# An antibody Fv against a DUF1344 domain

The binder covers a patch of β-strands and neighbouring loops on a DUF1344 domain-containing protein from Verrucomicrobiae, a surface of mixed charged, polar and aliphatic side chains. Every structure and effect described here is predicted; none comes from a binding measurement.

Target: MKKTITILSALALSAGLSYAGCGKVDTTSGKITSYDAEKKIIVVEAEGGAKTTLTITPTSKYAGKDGKDVKIEDLQGKTVKVDSEHKKVTSVKEA

Starting binder: VH: EVKLVESGGDLVKPGGSLKLSCAASGFTISSYAMSWVRQTPDKRLEWVATINLGDGSTYYPDSVKGRFTISRDNAKNTLYLQIDSLKSEDTAIYFCARDSVGLGLDYWGQGTSVTVSS VL: DIVMTQSPATLSVTPGDRVSLSCRASQTVSDFLHWYQQKSHESPRLLIKFASDLESGIPSRFSGSGSGSDFTLSINSVEPEDVGVYYCQNDYKYPYTFGGGTKLEIK

In silico complex, binder last:
């Protein structure tokens, strides 16, 4: 069995902005391969190529490697950790 | 206004090599993943290479792995496919395409024809 | 490898007909399934992305449905300009694979 998803809580700077969910946070690790701004989705490709989609919201937070705020467009092609609730992104941090 | 133009297709003998080019305009090639897809004479489509944006990771099916190399020159806004050790099975029209990985190939060139014949 | 199987191989229709084209995957591709149209002497053109999302500039008579391993492309009123070959594509994981195509023709 091969699991390549590393679960880390990377929300150190996402101060308390996405608390409308069920309280369960899922972590998705991989490369952001595409972003559809109209549909508000990002595609994350895990090691091995399998993909999932996550929905971004107005309260989603995005951080670069250094922890500074960035735009979602700046994270395209980057390896990230994404925290989400019910597939709605709370934070994205470049790994 | 997005345009992709392939070139470099030719008639070659088995064991030969070719370098295909795909000139892009209307967008910056380094901002997207790019793919090559070939269409064989029986009209089947086969994906043969992808280069991702960011770190430029490359991917190939087993049928061409080790013989095909995708690359790009960002200064020339041009995608390439080096095809070595050509076999008769490689006879096809080769398309380059802009690739929103997971969301489809949204722009295609007109294709360049490669024929491998003894 | 994920095998994509399209049926029927050829579909002969009259303008105005409603048609459905089938694509089956040998294992789940989730919603990472795209549809392309290729007219004679042209390059393929993206019609439907992500199973059901109509690509910009594509007529609304085209629609996609399904998820997992069973997908359908529908044309609710075929026009003569729709003649061509329709391909589905797995984009879930490598290697990306295409179906063998469905040829749509006017009888």
């Amino acid at each position: 069995m091969k699991k390549t998803i590393t679960i880390l809580s990377a929300l150190a700077l996402s101060a308390g902005l996405s608390y409308a969910g069920c309280g369960k946070v899922d972590t998705t690790s991989g490369k952001i391969t595409s972003y559809d701004a109209e549909k508000k989705i990002i595609v994350v490709e895990a090691e091995g190529g399998a993909k999932t989609t996550l929905t971004i919201t107005p309260t989603s937070k995005y951080a670069g490697k250094d922890g500074k705020d960035v735009k979602i467009e700046d994270l395209q092609g980057k390896t990230v950790k994404v925290d989400s609730e019910h597939k709605k992104v709370t934070s994205v941090k470049e790994a | 206004e997005v345009k992709l133009v392939e070139s470099g297709g030719d008639l070659v003998k088995p064991g030969g090599s070719l370098k295909l080019s795909c000139a892009a305009s209307g967008f910056t090639i380094s901002s997207y993943a790019m793919s090559w897809v070939r269409q064989t004479p029986d009209k089947r489509l086969e994906w043969v290479a992808t280069i991702n944006l960011g770190d430029g990771s490359t991917y190939y099916p087993d049928s061409v792995k080790g013989r095909f190399t995708i690359s790009r020159d960002n200064a020339k806004n041009t995608l390439y496919l080096q095809i070595d050790s050509l076999k008769s099975e490689d006879t096809a029209i080769y398309f380059c395409a802009r690739d929103s990985v997971g969301l489809g190939l949204d722009y295609w060139g007109q294709g360049t024809s490669v024929t491998v014949s003894s | 490898d994920i095998v994509m199987t399209q049926s029927p191989a050829t579909l002969s229709v009259t303008p105005g007909d409603r048609v459905s084209l089938s694509c089956r995957a040998s294992q789940t591709v989730s919603d990472f399934l795209h549809w392309y149209q290729q007219k004679s002497h042209e390059s393929p053109r993206l019609l439907i992305k992500f199973a059901s999302d109509l690509e910009s500039g594509i007529p609304s008579r085209f629609s996609g449905s399904g998820s997992g391993s069973d997908f359908t492309l529908s044309i609710n009123s075929v026009e003569p300009e729709d003649v061509g070959v329709y391909y589905c594509q797995n984009d879930y994981k490598y290697p990306y694979t295409f179906g063998g195509g469905t040829k749509l023709e006017i009888k």

Numbering is sequential along each chain, not by an antibody scheme. Binder residues are marked heavy-chain or light-chain. Each variant is compared with the parent, the best design so far.

## Heavy-chain D55M and light-chain K93L

Heavy-chain D55 forms a salt bridge with target K31, while light-chain K93 grazes target G48 through K51. True or false: D55M with K93L would favor binding.

Prediction: False; it would disfavor binding. No reliable pose emerges. Losing the salt bridge is a plausible cause, but the mutations cannot be separated.

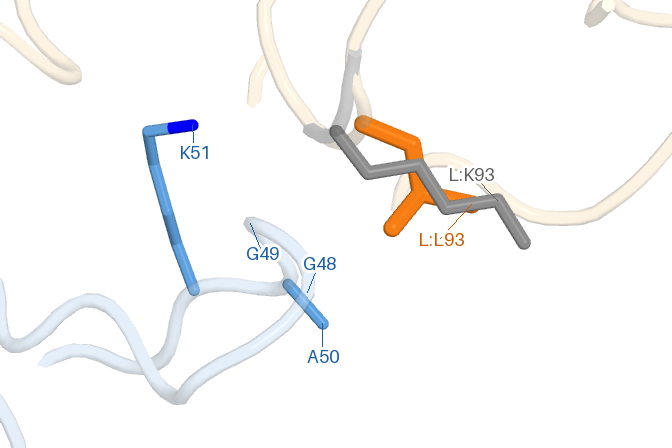
Light-chain K93L near target G48 through K51, with the variant laid onto the earlier pose (old side chain gray, new orange, target blue). Throughout, dashed lines are the polar contacts of just the one model drawn; some don't hold up in repeat predictions, and the text doesn't count them.

## Heavy-chain Y59A

Heavy-chain Y59 only brushes target K31 and E45. Does Y59A make a better binder?

Prediction: No, a much worse one, with no dependable pose. Such light contacts do not explain the loss; the ring may support CDR-H2.

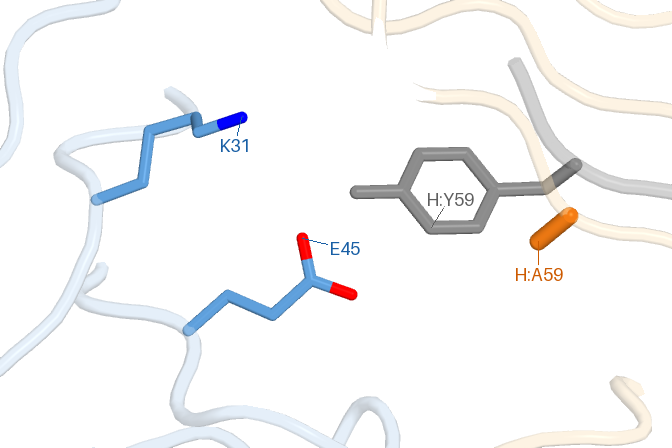
Heavy-chain Y59A with target K31 and E45.

## Heavy-chain G54L and V101L

Heavy-chain G54 grazes target G77. Heavy-chain V101 makes backbone hydrogen bonds with target T33 and S34 and rests against T33 and K51. Would G54L with V101L strengthen the grip?

Prediction: No, binding stays roughly where it was. Heavy-chain L54 meets target G77 and K78, while L101 loses only the K51 contact. Target K51 gains a salt bridge with light-chain D91 and loses a hydrogen bond with light-chain Y92. These changes may cancel.

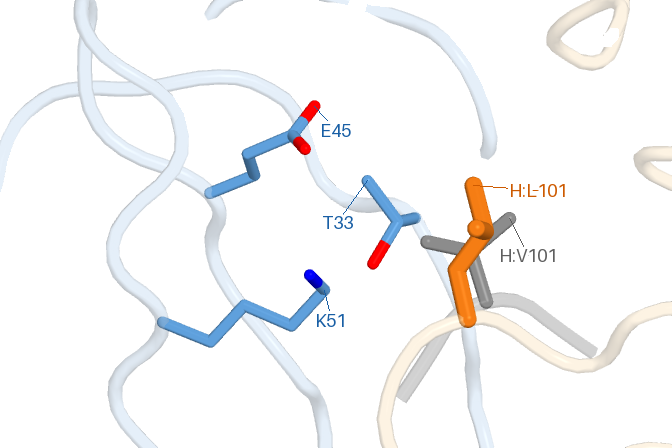
Heavy-chain V101L with target T33, E45 and K51.

## Light-chain F32T

Light-chain F32 lies against target V43, K51, T52 and T53. Is F32T better, worse or the same for binding?

Prediction: About the same. Threonine merely grazes target K51, so the ring apparently contributes less than its broad contact suggests.

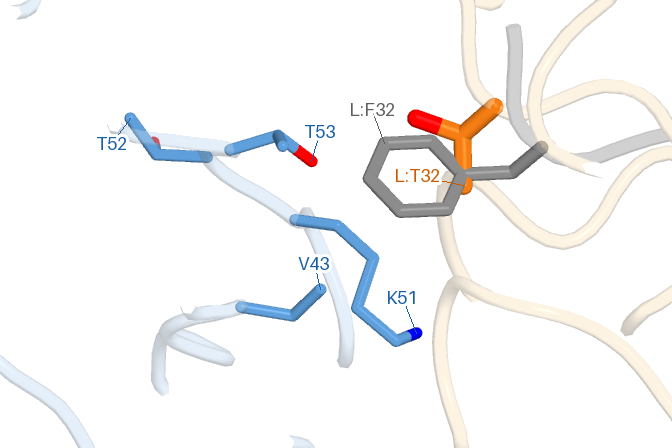
Light-chain F32T with target V43, K51, T52 and T53.

## Light-chain D91L

Light-chain D91 shares a backbone hydrogen bond with target K51. Should D91L be considered a gain-of-binding variant?

Prediction: No, it loses binding, and its pose is uncertain. Leucine removes a negative charge that probably suits the nearby lysine.

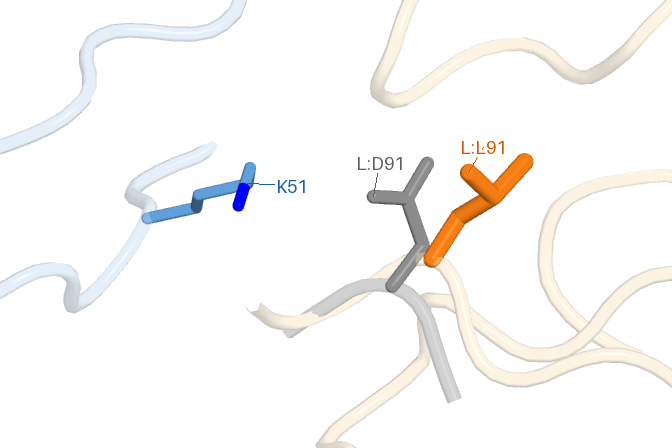
Light-chain D91L with target K51.

## Light-chain Y94R

Light-chain Y94 hydrogen-bonds to target E45 and leans on G49. True or false: Y94R would favor binding.

Prediction: True, by a wide margin. Arginine gives up the G49 contact but forms a salt bridge with E45, and pairing opposite charges likely explains the gain. This variant becomes the parent.

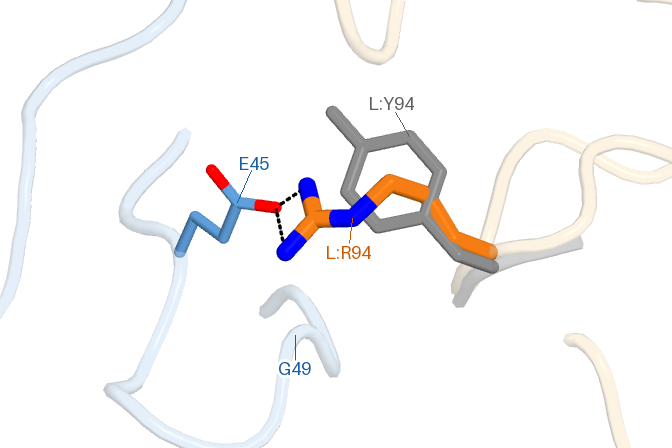
Light-chain Y94R with target E45 and G49.

## Light-chain F32N

Light-chain F32 still covers target V43 and K51 through T53. Does F32N improve the binder?

Prediction: No, it makes it far worse. Asparagine hydrogen-bonds to target T53 but loses the packing, and heavy-chain S57 lets go of target K31. Since threonine is tolerated, the polar amide is a likelier problem than small size.

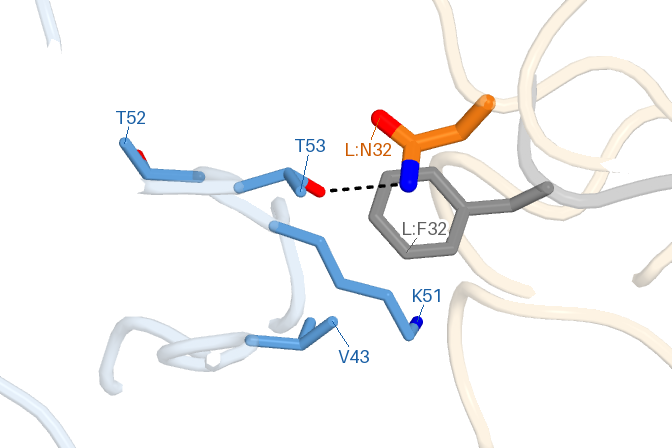
Light-chain F32N with target V43, K51, T52 and T53.

## Heavy-chain D55Y

Heavy-chain D55 pairs with target K31. Would D55Y tighten the binder's hold?

Prediction: No, it greatly weakens it. Tyrosine finds no lasting contact, and heavy-chain S57 also loses its hydrogen bond to K31. The charge pair seems to anchor this loop.

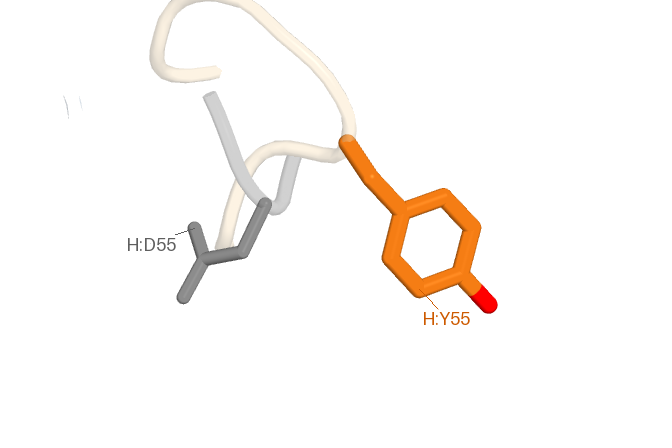
Heavy-chain D55Y, with the earlier binder laid onto the variant's pose.

## Light-chain D91N

Light-chain D91 has its backbone hydrogen bond with target K51. Is D91N better, worse or the same as the parent?

Prediction: Much worse, with no trustworthy pose. Asparagine keeps nearly the same shape, which points to charge as the property that matters.

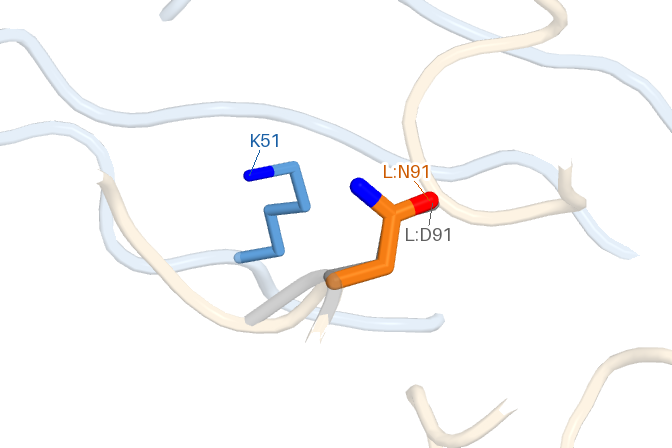
Light-chain D91N with target K51.

## Heavy-chain G54I

Heavy-chain G54 makes only glancing contact with target G77. Should G54I count as a gain of binding?

Prediction: No, it loses heavily, and no pose can be assigned with confidence. Isoleucine branches next to the backbone and may strain this loop more than leucine, although leucine was tried only alongside heavy-chain V101L.

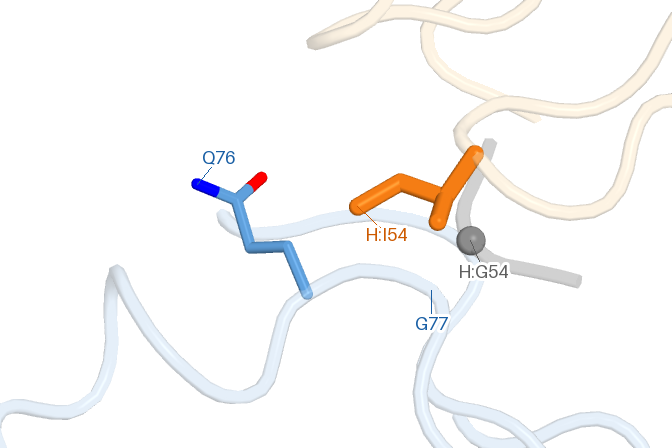
Heavy-chain G54I with target Q76 and G77.

## Light-chain F50L

Light-chain F50 sits against target T53. True or false: F50L would favor binding relative to the parent.

Prediction: True. Leucine keeps the same contact, so the gain has no obvious explanation, though a smaller aliphatic group may fit more comfortably. F50L joins light-chain Y94R in the parent.

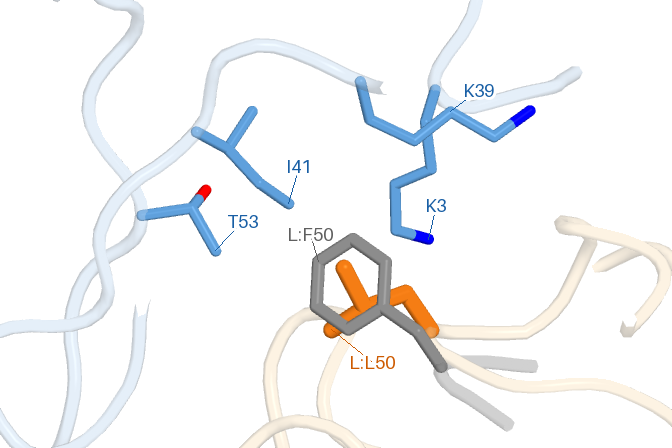
Light-chain F50L with target K3, K39, I41 and T53.

## Light-chain Y96L

Light-chain Y96 hydrogen-bonds to target K51. Does Y96L make a better binder?

Prediction: No, it is about the same. Leucine makes no steady contact, but light-chain D91 gains a salt bridge with K51, which may compensate. The parent keeps its tyrosine.

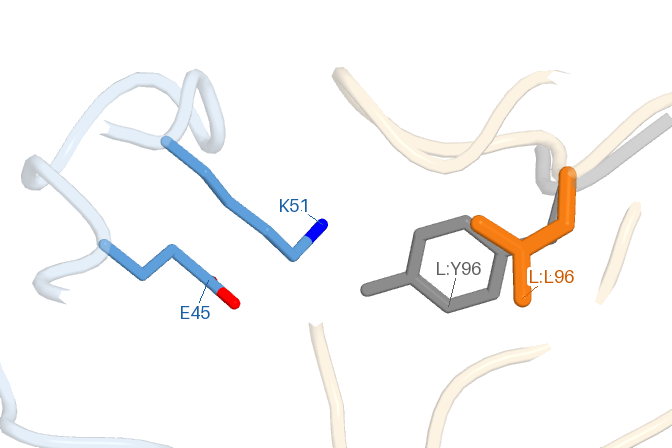
Light-chain Y96L with target E45 and K51.

## Light-chain D31H and F32I

Light-chain D31 has no persistent target contact, while F32 spans target V43 and K51 through T53. Would D31H with F32I strengthen the grip?

Prediction: Yes, it strengthens binding. Histidine presses against target T53 and hydrogen-bonds to it, while isoleucine retains packing with K51 and T53. Together they may enclose T53 better, but neither can be credited alone. Both are carried forward.

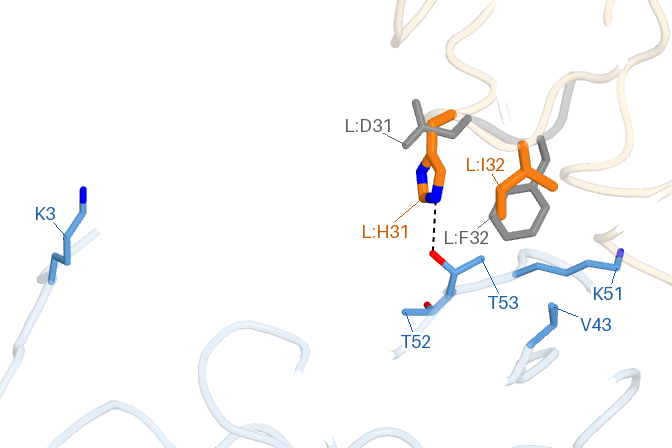
Light-chain D31H and F32I with target K3, V43, K51, T52 and T53.

## Light-chain H31Q and D91W

Light-chain H31 contacts and hydrogen-bonds to target T53, and D91 has a backbone hydrogen bond with target K51. Is H31Q with D91W better, worse or the same?

Prediction: Far worse. Glutamine keeps the hydrogen bond without the packing, and tryptophan scarcely reaches K51. Earlier variants make the lost aspartate a suspect, though H31Q may contribute.

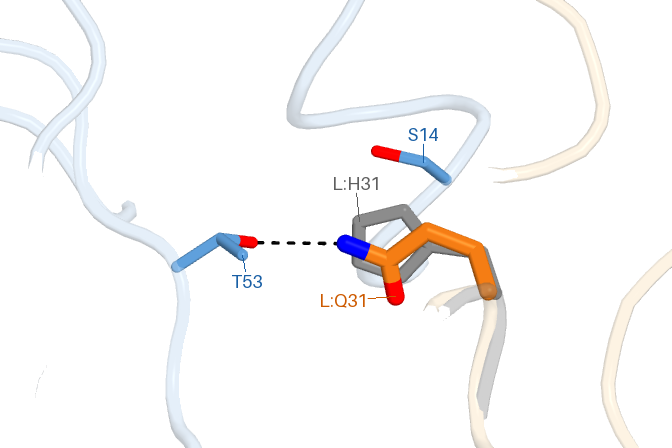
Light-chain H31Q with target S14 and T53, the earlier binder laid onto the variant's pose.

## Heavy-chain S100G and light-chain D91Y

Heavy-chain S100 brushes target S34, and light-chain D91 keeps its bond with target K51. Should S100G with D91Y be considered a gain-of-binding variant?

Prediction: No, it loses a great deal, and the pose is unresolved. Removing the charge beside K51 could account for this, but glycine might also loosen CDR-H3.

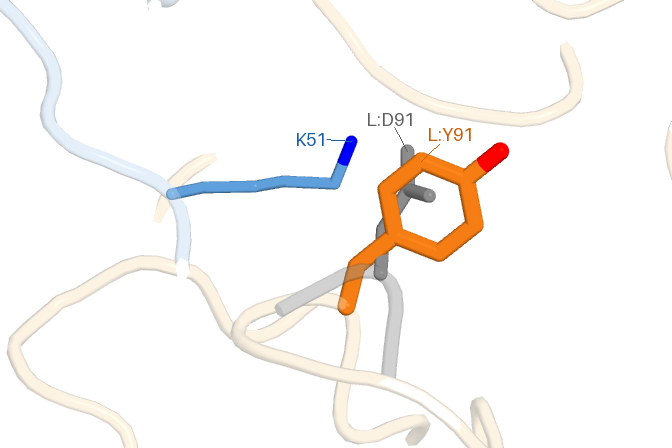
Light-chain D91Y with target K51.

## Heavy-chain D55N

Heavy-chain D55 remains salt-bridged to target K31. True or false: D55N would favor binding.

Prediction: False; it would disfavor binding. Asparagine holds no steady contact despite its similar shape, suggesting that K31 needs a charged partner.

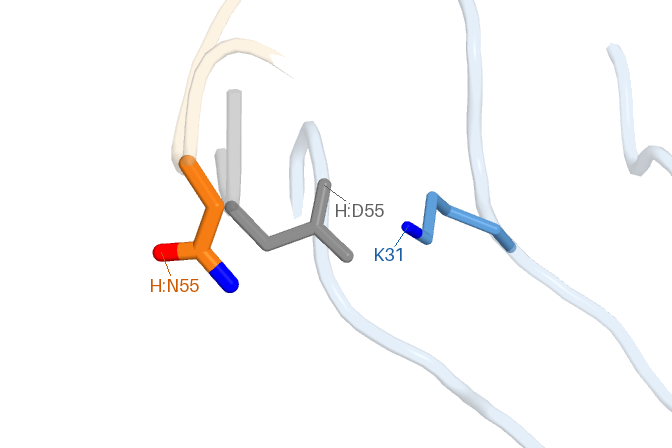
Heavy-chain D55N with target K31.

## The resulting design

The best design carries light-chain D31H, F32I, F50L and Y94R. It is predicted to bind far better than the starting Fv, with a confidently modelled interface.

Final binder: VH: EVKLVESGGDLVKPGGSLKLSCAASGFTISSYAMSWVRQTPDKRLEWVATINLGDGSTYYPDSVKGRFTISRDNAKNTLYLQIDSLKSEDTAIYFCARDSVGLGLDYWGQGTSVTVSS VL: DIVMTQSPATLSVTPGDRVSLSCRASQTVSHILHWYQQKSHESPRLLIKLASDLESGIPSRFSGSGSGSDFTLSINSVEPEDVGVYYCQNDYKRPYTFGGGTKLEIK

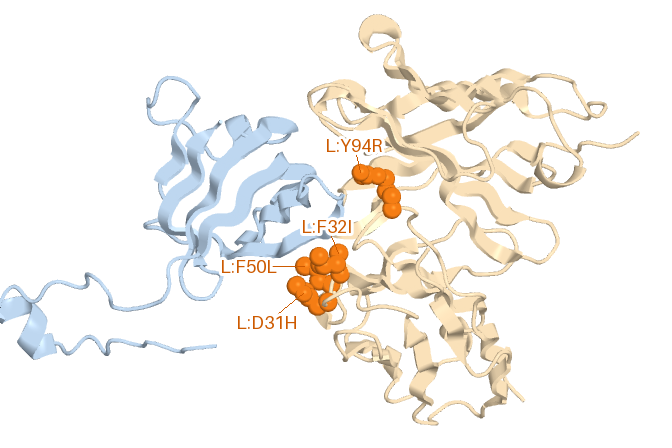
The final complex, with the target pale blue, the binder pale orange and side chains that differ from the start as orange spheres.

## What this target wants from a binder

The predictions favor complementary charges: arginine at light-chain 94 for target E45, aspartate at heavy-chain 55 for target K31, and aspartate at light-chain 91 beside target K51. Around target T53, they favor leucine at light-chain 50, which also reaches target I41 in the final model, and histidine with isoleucine at light-chain 31 and 32.

The modelled interface also retains backbone hydrogen bonds from heavy-chain V101 to target T33 and S34 and from light-chain Y92 to target K51. Heavy-chain L103 packs against target S34, D36 and V43, and light-chain K49 pairs with D36. None of these four positions was tested alone.

The predictions argue against replacing either aspartate, even with asparagine, and against light-chain F32N, heavy-chain Y59A and heavy-chain G54I. Visible contact is an imperfect guide: a well-packed ring can be expendable, while a residue that hardly meets the target can matter greatly.